# Swapping residues on a nanobody against a Lokiarchaeota Roadblock/LAMTOR2 protein

The target is a Roadblock/LAMTOR2 domain-containing protein from a Candidatus Lokiarchaeota archaeon.

Target sequence: MRDRLISHSQVSYFLNKVIQNFPNFAAGVVADKNGFPLASKITHNFPYREQDLALEAIADERNFIPSSQYVKVKRSLNQNGTIKLLLILHKPNQYVNGFKKLKNIIRRQILF

Starting nanobody, numbered sequentially along the chain: EVQLVESGGGLVQAGGSLRLSCVASGITISNDWVAWYRQPPGNERDWVATIDGTTTTYADSVKGRFTVSRDNAKNTLYLQMNSLEPEDTATYYCWDLDNRIWGQGTLVTVSS

Here is the predicted structure of the unmutated complex.
């Protein structure tokens, strides 16, 4: 198996491209299937930490970061589903075109 | 009072240049993720450029023509706009991600 070396700075650059489409962004993480965070961005007032985001990103039925308070957006970044994106957005999400742009960013990237 | 105030907009002919400023007060924007967005008449607000620390990124439509910069001593974000086109006509807003605050906007009109 060829291990792909993916740097923190490459993943952080990817996150910045995602963030620009969601001015209501609160936090986000890119994590592997084992819950290891590859990179994150967390705004100063967000009360959860990187590992909380990573566990939330990979879990099927986790609500530690409550969906009653935030919009939670989960996406797979690669075909085999081993790299996950979690975005946490402040409610209400008025940036509906952000989801179309997110779909295109994921489709066009070659990093994962 | 916490606010961002944009200035430097105006009427300019195609091919011209303008420099926009965004002065922050009541908050410090040094090292923050701050960005310029624009809202063309009758359209949604679109991302233009971001500065995060020292890293800058640009929308494809403005690359090579616009430069974002920050003066931390003046608590000010800048947008240098060169080779302006009629399609750049919009109200320009600055945004500070951590504080979730928009400025009031400054109108740029580019005539043919």

Nothing was tested in a lab: every structure and every change in binding comes from a model.

## Round 1: D98L+R100L

D98L+R100L was predicted to bind far more loosely than the starting design, our first reference. In the binder's CDR3 loop, D98 had hydrogen-bonded to the backbone of target H44, while R100 rested against target H90. Leucine's side chain cannot hydrogen-bond, which may have mattered, but the variant had no reliable placement to inspect. Both swaps were dropped.

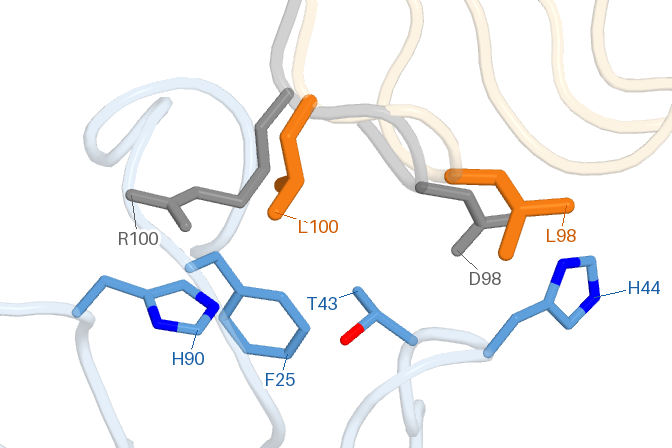
D98L+R100L overlaid on the earlier pose near target F25, T43, H44 and H90, with old side chains gray, new ones orange and target residues blue. These views use one predicted model apiece and draw its polar contacts as dashes; the text follows the consensus of the predictions, so the two can differ.

## Round 2: W33F+L97P

With W33F+L97P, predicted affinity held about level. W33, in CDR1, had hydrogen-bonded to target N16 and lain against I19, Q20 and K41. Phenylalanine, lacking the ring NH, lost N16 and I19 but reached F25. In CDR3, proline kept L97's contact with target F25 and let go of T43.

New framework contacts, including a hydrogen bond from binder Y37 to target Q20, may have balanced the losses. The reference stayed.

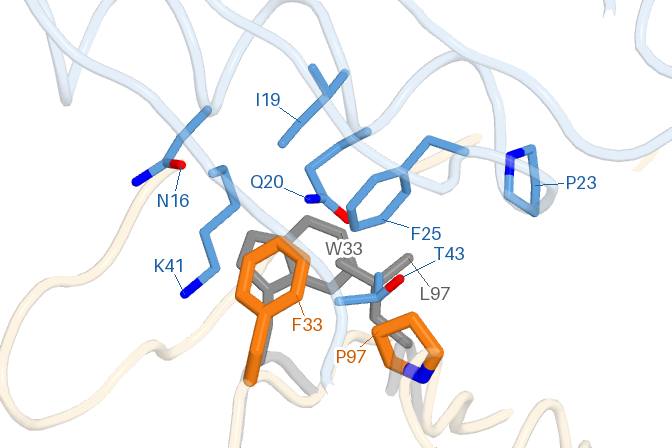
W33F+L97P with target N16, I19, Q20, F25, K41 and T43.

## Round 3: W33F+D52E

Next came W33F+D52E, a looser binder than the reference in the prediction. D52, in CDR2, had formed a salt bridge with target K41, and glutamate kept the charge on a longer arm. W33F again removed the donor to target N16, this time without P97 alongside. The model could not settle on a binding geometry, leaving the cause open, and the pair was discarded.

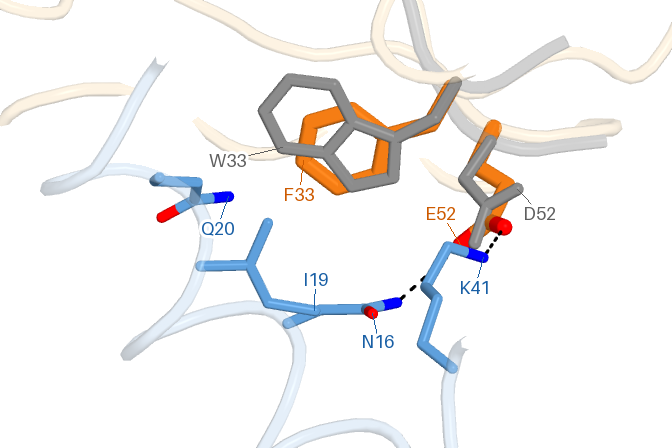
W33F+D52E with target N16, I19, Q20 and K41.

## Round 4: W33V+R100N

W33V+R100N came out far weaker in modelled binding. Valine offered much less surface than tryptophan to target I19, Q20 and K41, and no hydrogen bond to N16. Asparagine shortened the side chain that had reached target H90. Either loss could have contributed, though no trustworthy complex emerged to show it, and neither swap was kept.

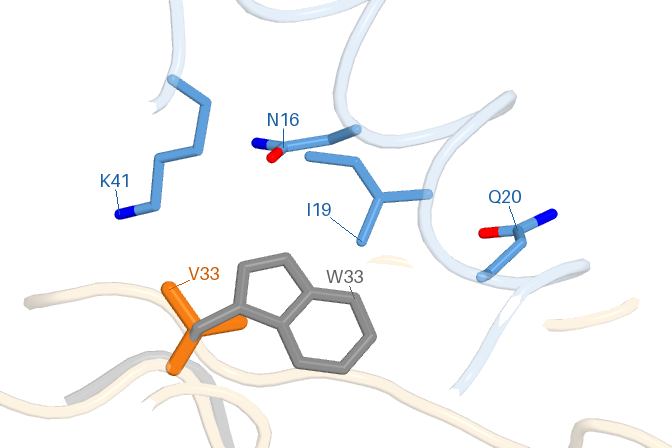
W33V overlaid on the earlier pose, with target N16, I19, Q20 and K41.

## Round 5: T57S+R100G

After T57S+R100G, computed affinity was essentially unchanged. T57, in CDR2, had leaned on target Y13, whereas serine only grazed Q20. Glycine gave up R100's contact with target H90.

The binder's salt bridges from D46 to target K101 and D52 to target K41 disappeared. Binder D98 paired with K41 instead and now held target H44 backbone to backbone. R100 thus looked dispensable, at least with this rearrangement. The reference did not change.

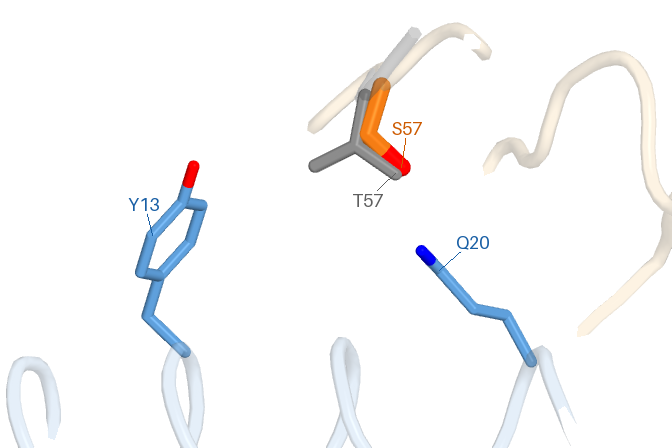
T57S with target Y13 and Q20.

## Round 6: D98G+R100T

The pair D98G+R100T gave a much looser predicted binder. Glycine removed the side chain that had met target H44 and probably made CDR3 floppier, while threonine had little of arginine's reach toward target H90. The complex was too uncertain to read. Since R100 had just proved removable, suspicion leaned toward position 98, without proof. Both swaps were set aside.

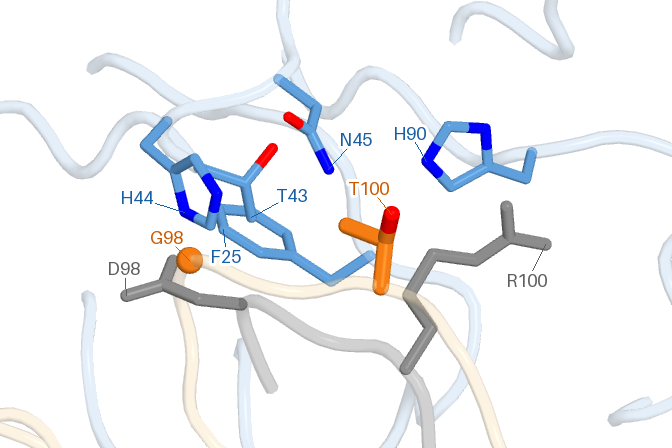
D98G+R100T with target T43, H44, N45 and H90.

## Round 7: D32G+T57R

D32G+T57R probably bound about as tightly as the reference, by the model's estimate. Position 32, in CDR1, made no lasting target contact before or after. R57 left target Y13 and stretched along the same helix, touching N16 and K17 and hydrogen-bonding to Q20.

Binder R100 also gained a hydrogen bond to target H90, but the bridge from binder D52 to target K41 was lost. The gains and losses may have cancelled, and the reference stood.

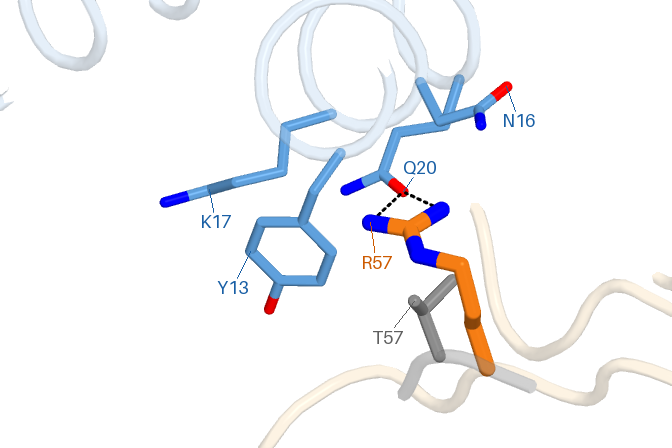
T57R with target Y13, N16, K17 and Q20.

## Round 8: D32K+D98P+R100D

With D32K+D98P+R100D, predicted affinity fell steeply. The charge flipped both at position 32, which had no steady partner, and at position 100, beside target H90. Proline replaced the aspartate bonded to target H44 and would also have constrained the loop's backbone. With no dependable model of the complex, these effects could not be separated, and none of the swaps survived.

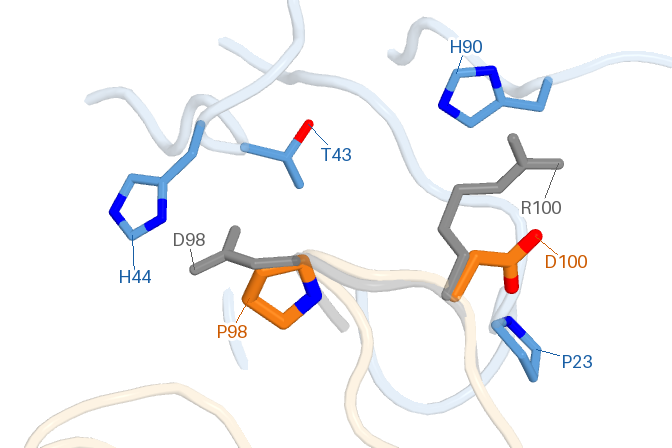
D98P+R100D overlaid on the earlier pose, with target P23, T43, H44 and H90.

## Round 9: L97M+D98S

L97M+D98S made for a weaker binder in the model. Methionine preserved the greasy character of the leucine that had touched target F25 and T43. Serine could still hydrogen-bond, but was shorter than aspartate and uncharged, perhaps a poorer match for the backbone of target H44. That remained a guess, as the docking was uncertain, and the pair was dropped.

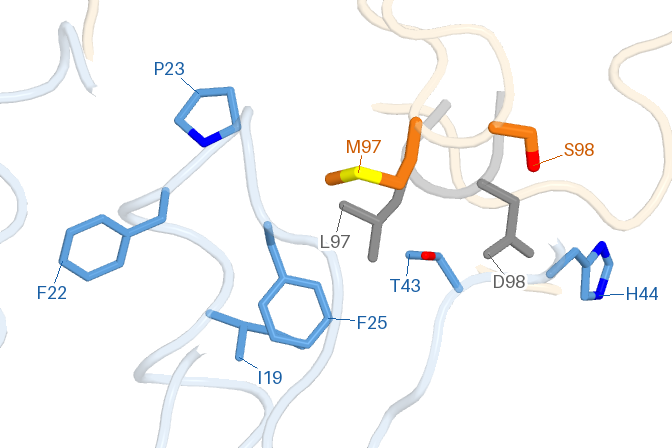
L97M+D98S with target I19, P23, F25, T43 and H44.

## Round 10: W33E+D98F

W33E+D98F was computed to be far looser than the reference. Glutamate put a negative charge where tryptophan had covered target I19, and phenylalanine put a nonpolar ring where aspartate had bonded to target H44. Both looked like chemical mismatches, although the model offered no firm arrangement to confirm it. Neither went forward.

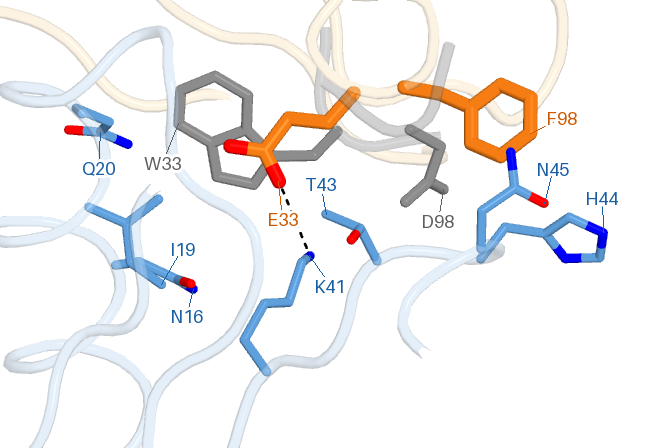
W33E+D98F with target N16, I19, Q20, K41, T43 and H44.

## Round 11: L97T+R100S

Following L97T+R100S, modelled affinity dropped sharply. Threonine was smaller and more polar than the leucine against target F25 and T43, and serine was probably too short to reach target H90. Thinner hydrophobic cover on F25 was a plausible cost, but there was no credible complex to check. The starting design remained the reference.

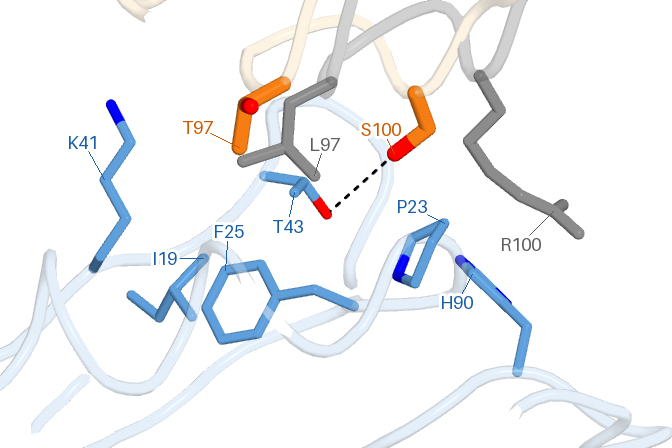
L97T+R100S with target I19, P23, F25, T43 and H90.

## Round 12: D52E+L97W

D52E+L97W yielded a tighter predicted binder. E52 maintained the salt bridge with target K41. W97 gave up target T43 but spread over I19, Q20, P23 and F25, and binder W33 now touched F25 too. In the framework, binder E44 gained a hydrogen bond to the backbone of target N97.

A broad ring suiting this largely nonpolar patch was the likeliest explanation, though the swaps were not tested separately. This design became the reference.

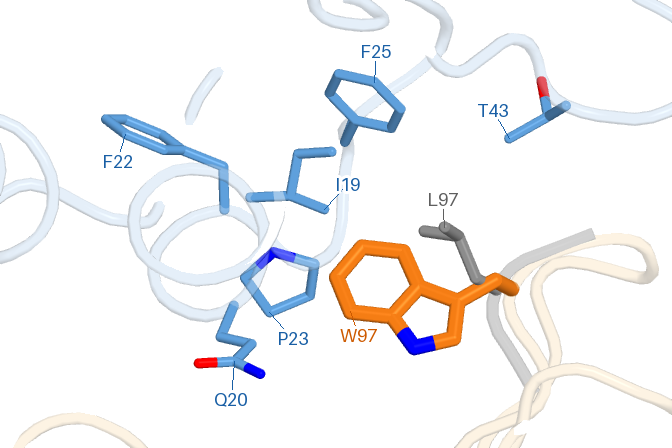
L97W with target I19, Q20, F22, P23, F25 and T43.

## Round 13: D98M+R100F

D98M+R100F was predicted to hold the target far less tightly than the new reference. Methionine was a poor substitute for aspartate as a partner for the backbone of target H44. Phenylalanine might in principle have stacked on target H90, where arginine had rested, but no convincing complex formed. The swaps were discarded.

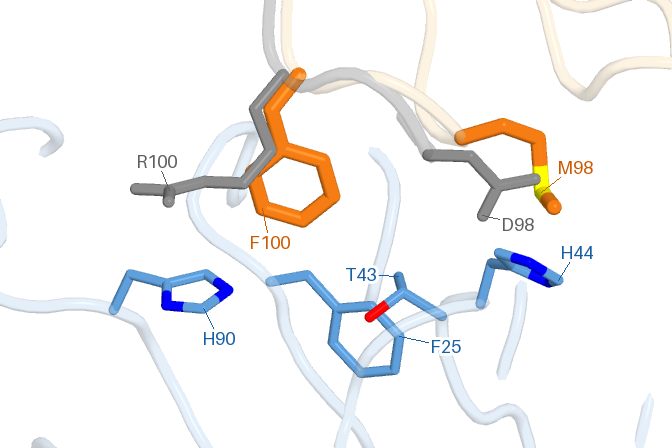
D98M+R100F overlaid on the earlier pose, with target F25, T43, H44 and H90.

## Round 14: W33Y+R100T

With W33Y+R100T, expected affinity fell a long way. In this reference, W33 sat against target I19, F25 and K41, and tyrosine was a fairly conservative replacement. Threonine again shortened the side chain facing target H90. The variant could not be placed reliably, and the old contacts did not explain so large a loss. The reference was retained.

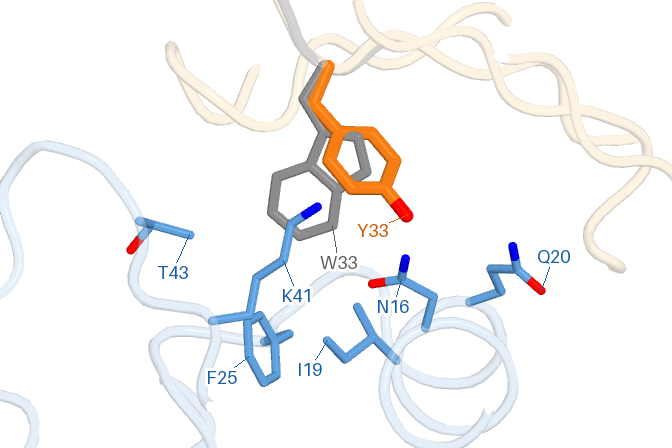
W33Y overlaid on the earlier pose, with target N16, I19, Q20, F25 and K41.

## Round 15: S30K+W33R+W97Y

The triple swap S30K+W33R+W97Y gave a tighter binder in the prediction. Position 30, in CDR1, had no steady target contact as either residue. R33 hydrogen-bonded to target N16 and still touched I19, though its positive charge sat close to that of K41. Y97 lost target Q20 but kept I19, P23 and F25.

The backbone of binder N31 also gained a hydrogen bond to target H44, and binder E44 shifted its bond from the backbone of target N97 to the side chain. Added polar contacts around a preserved aromatic center may have outweighed the repulsion. All three swaps entered the reference together.

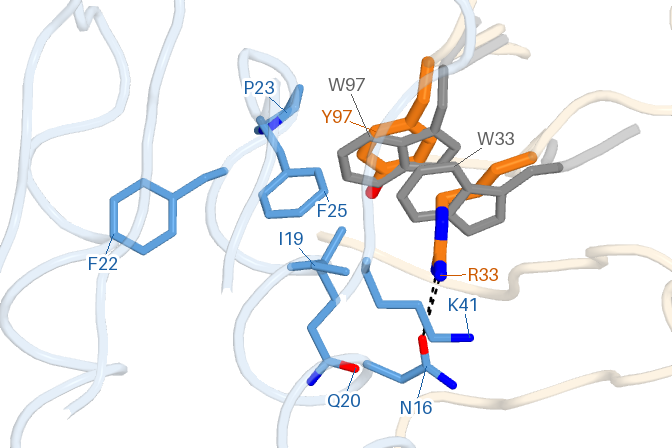
W33R+W97Y with target N16, I19, Q20, P23, F25 and K41.

## Round 16: E52D+D98N

E52D+D98N came out far looser in computed binding, despite being chemically modest. E52D shortened the acid paired with target K41, and D98N kept roughly the same shape beside target H44 while removing the charge. The model found no secure fit. Aspartate had already worked at 52 in the starting design, so the charge at 98 seemed the likelier issue. The pair was dropped.

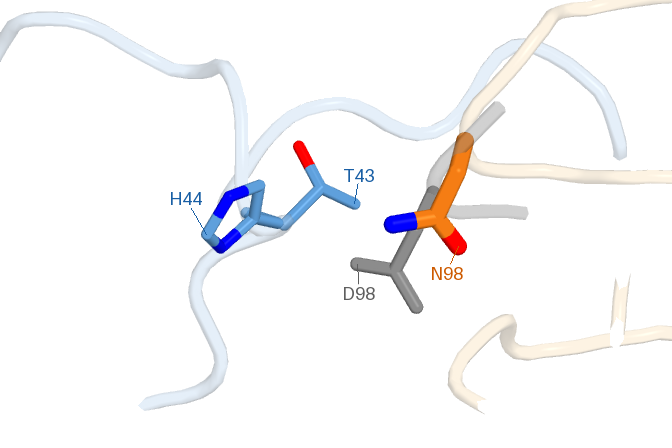
D98N with target T43 and H44.

## Round 17: N31Q+R33D

N31Q+R33D lowered predicted affinity drastically. Binder N31 had bonded to target H44 through its backbone, which glutamine could in principle also do. Aspartate at 33 removed the like charge near target K41, but lacked arginine's length and donor groups for I19 and N16. That may have been the greater cost, though the binding mode was unresolved. Neither swap was kept.

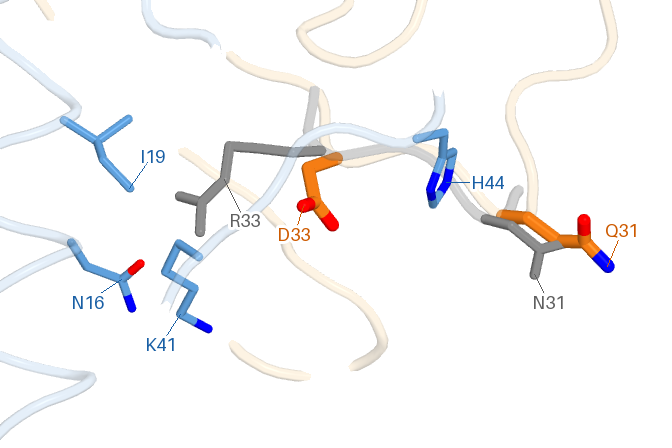
N31Q+R33D overlaid on the earlier pose, with target N16, I19, K41 and H44.

## Round 18: E52D+T57S

E52D+T57S produced a tighter modelled binder than the reference. D52 lost the salt bridge to target K41, and position 57 had no steady target contact before or after. Elsewhere, binder R33 no longer crowded K41, and binder E44 gained a salt bridge with target K101.

Any benefit therefore seemed indirect, perhaps from a small shift in how the nanobody sat. Both swaps were kept, and E52D's presence here pointed further toward D98N as the problem in round 16.

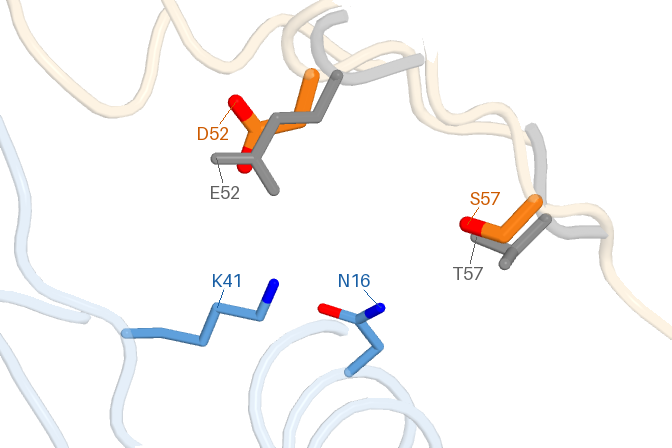
E52D+T57S with target N16 and K41.

## The best design

The round 18 design was the best overall, with a confidently modelled interface and far stronger predicted binding than the start. It carried S30K+W33R+T57S+L97Y, with position 52 back at its original aspartate.

Final sequence: EVQLVESGGGLVQAGGSLRLSCVASGITIKNDRVAWYRQPPGNERDWVATIDGTTTSYADSVKGRFTVSRDNAKNTLYLQMNSLEPEDTATYYCWDYDNRIWGQGTLVTVSS

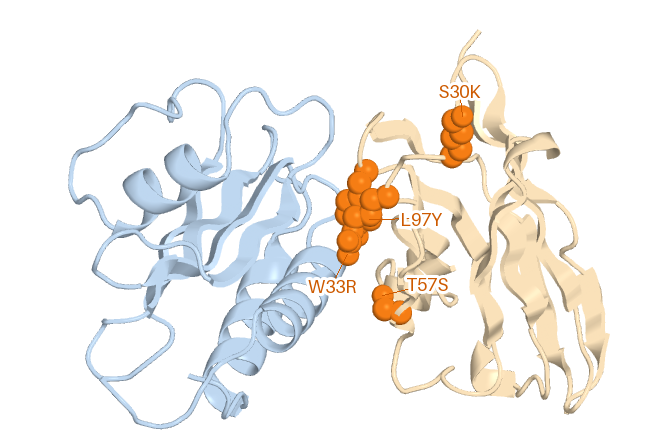
The final complex, with the target pale blue, the binder pale orange and side chains that differ from the start as orange spheres.

## What this target wants

The predictions favored a large aromatic at binder position 97, tryptophan or tyrosine, covering target I19, P23 and F25. Binder Y37, W95 and W102 surrounded target P23, W47 lay against Q20, and the framework acids E44 and D46 paired with target K101, although none of these was ever swapped.

They also favored aspartate at binder 98, bonded to the backbone of target H44. Every design that replaced it was predicted to bind worse, though always with another swap present. At binder 33, arginine or tryptophan offered both a donor for target N16 and surface for I19, while valine and the acids appeared only in much weaker predicted binders.

Binder 52 and 57 were more forgiving, and the salt bridge to target K41 proved optional. R100, against target H90, was the safer choice, since only the design with glycine there escaped a large predicted loss. The predictions thus argue against changing D98, putting a small or acidic residue at 33, or trading the ring at 97 for a small polar side chain.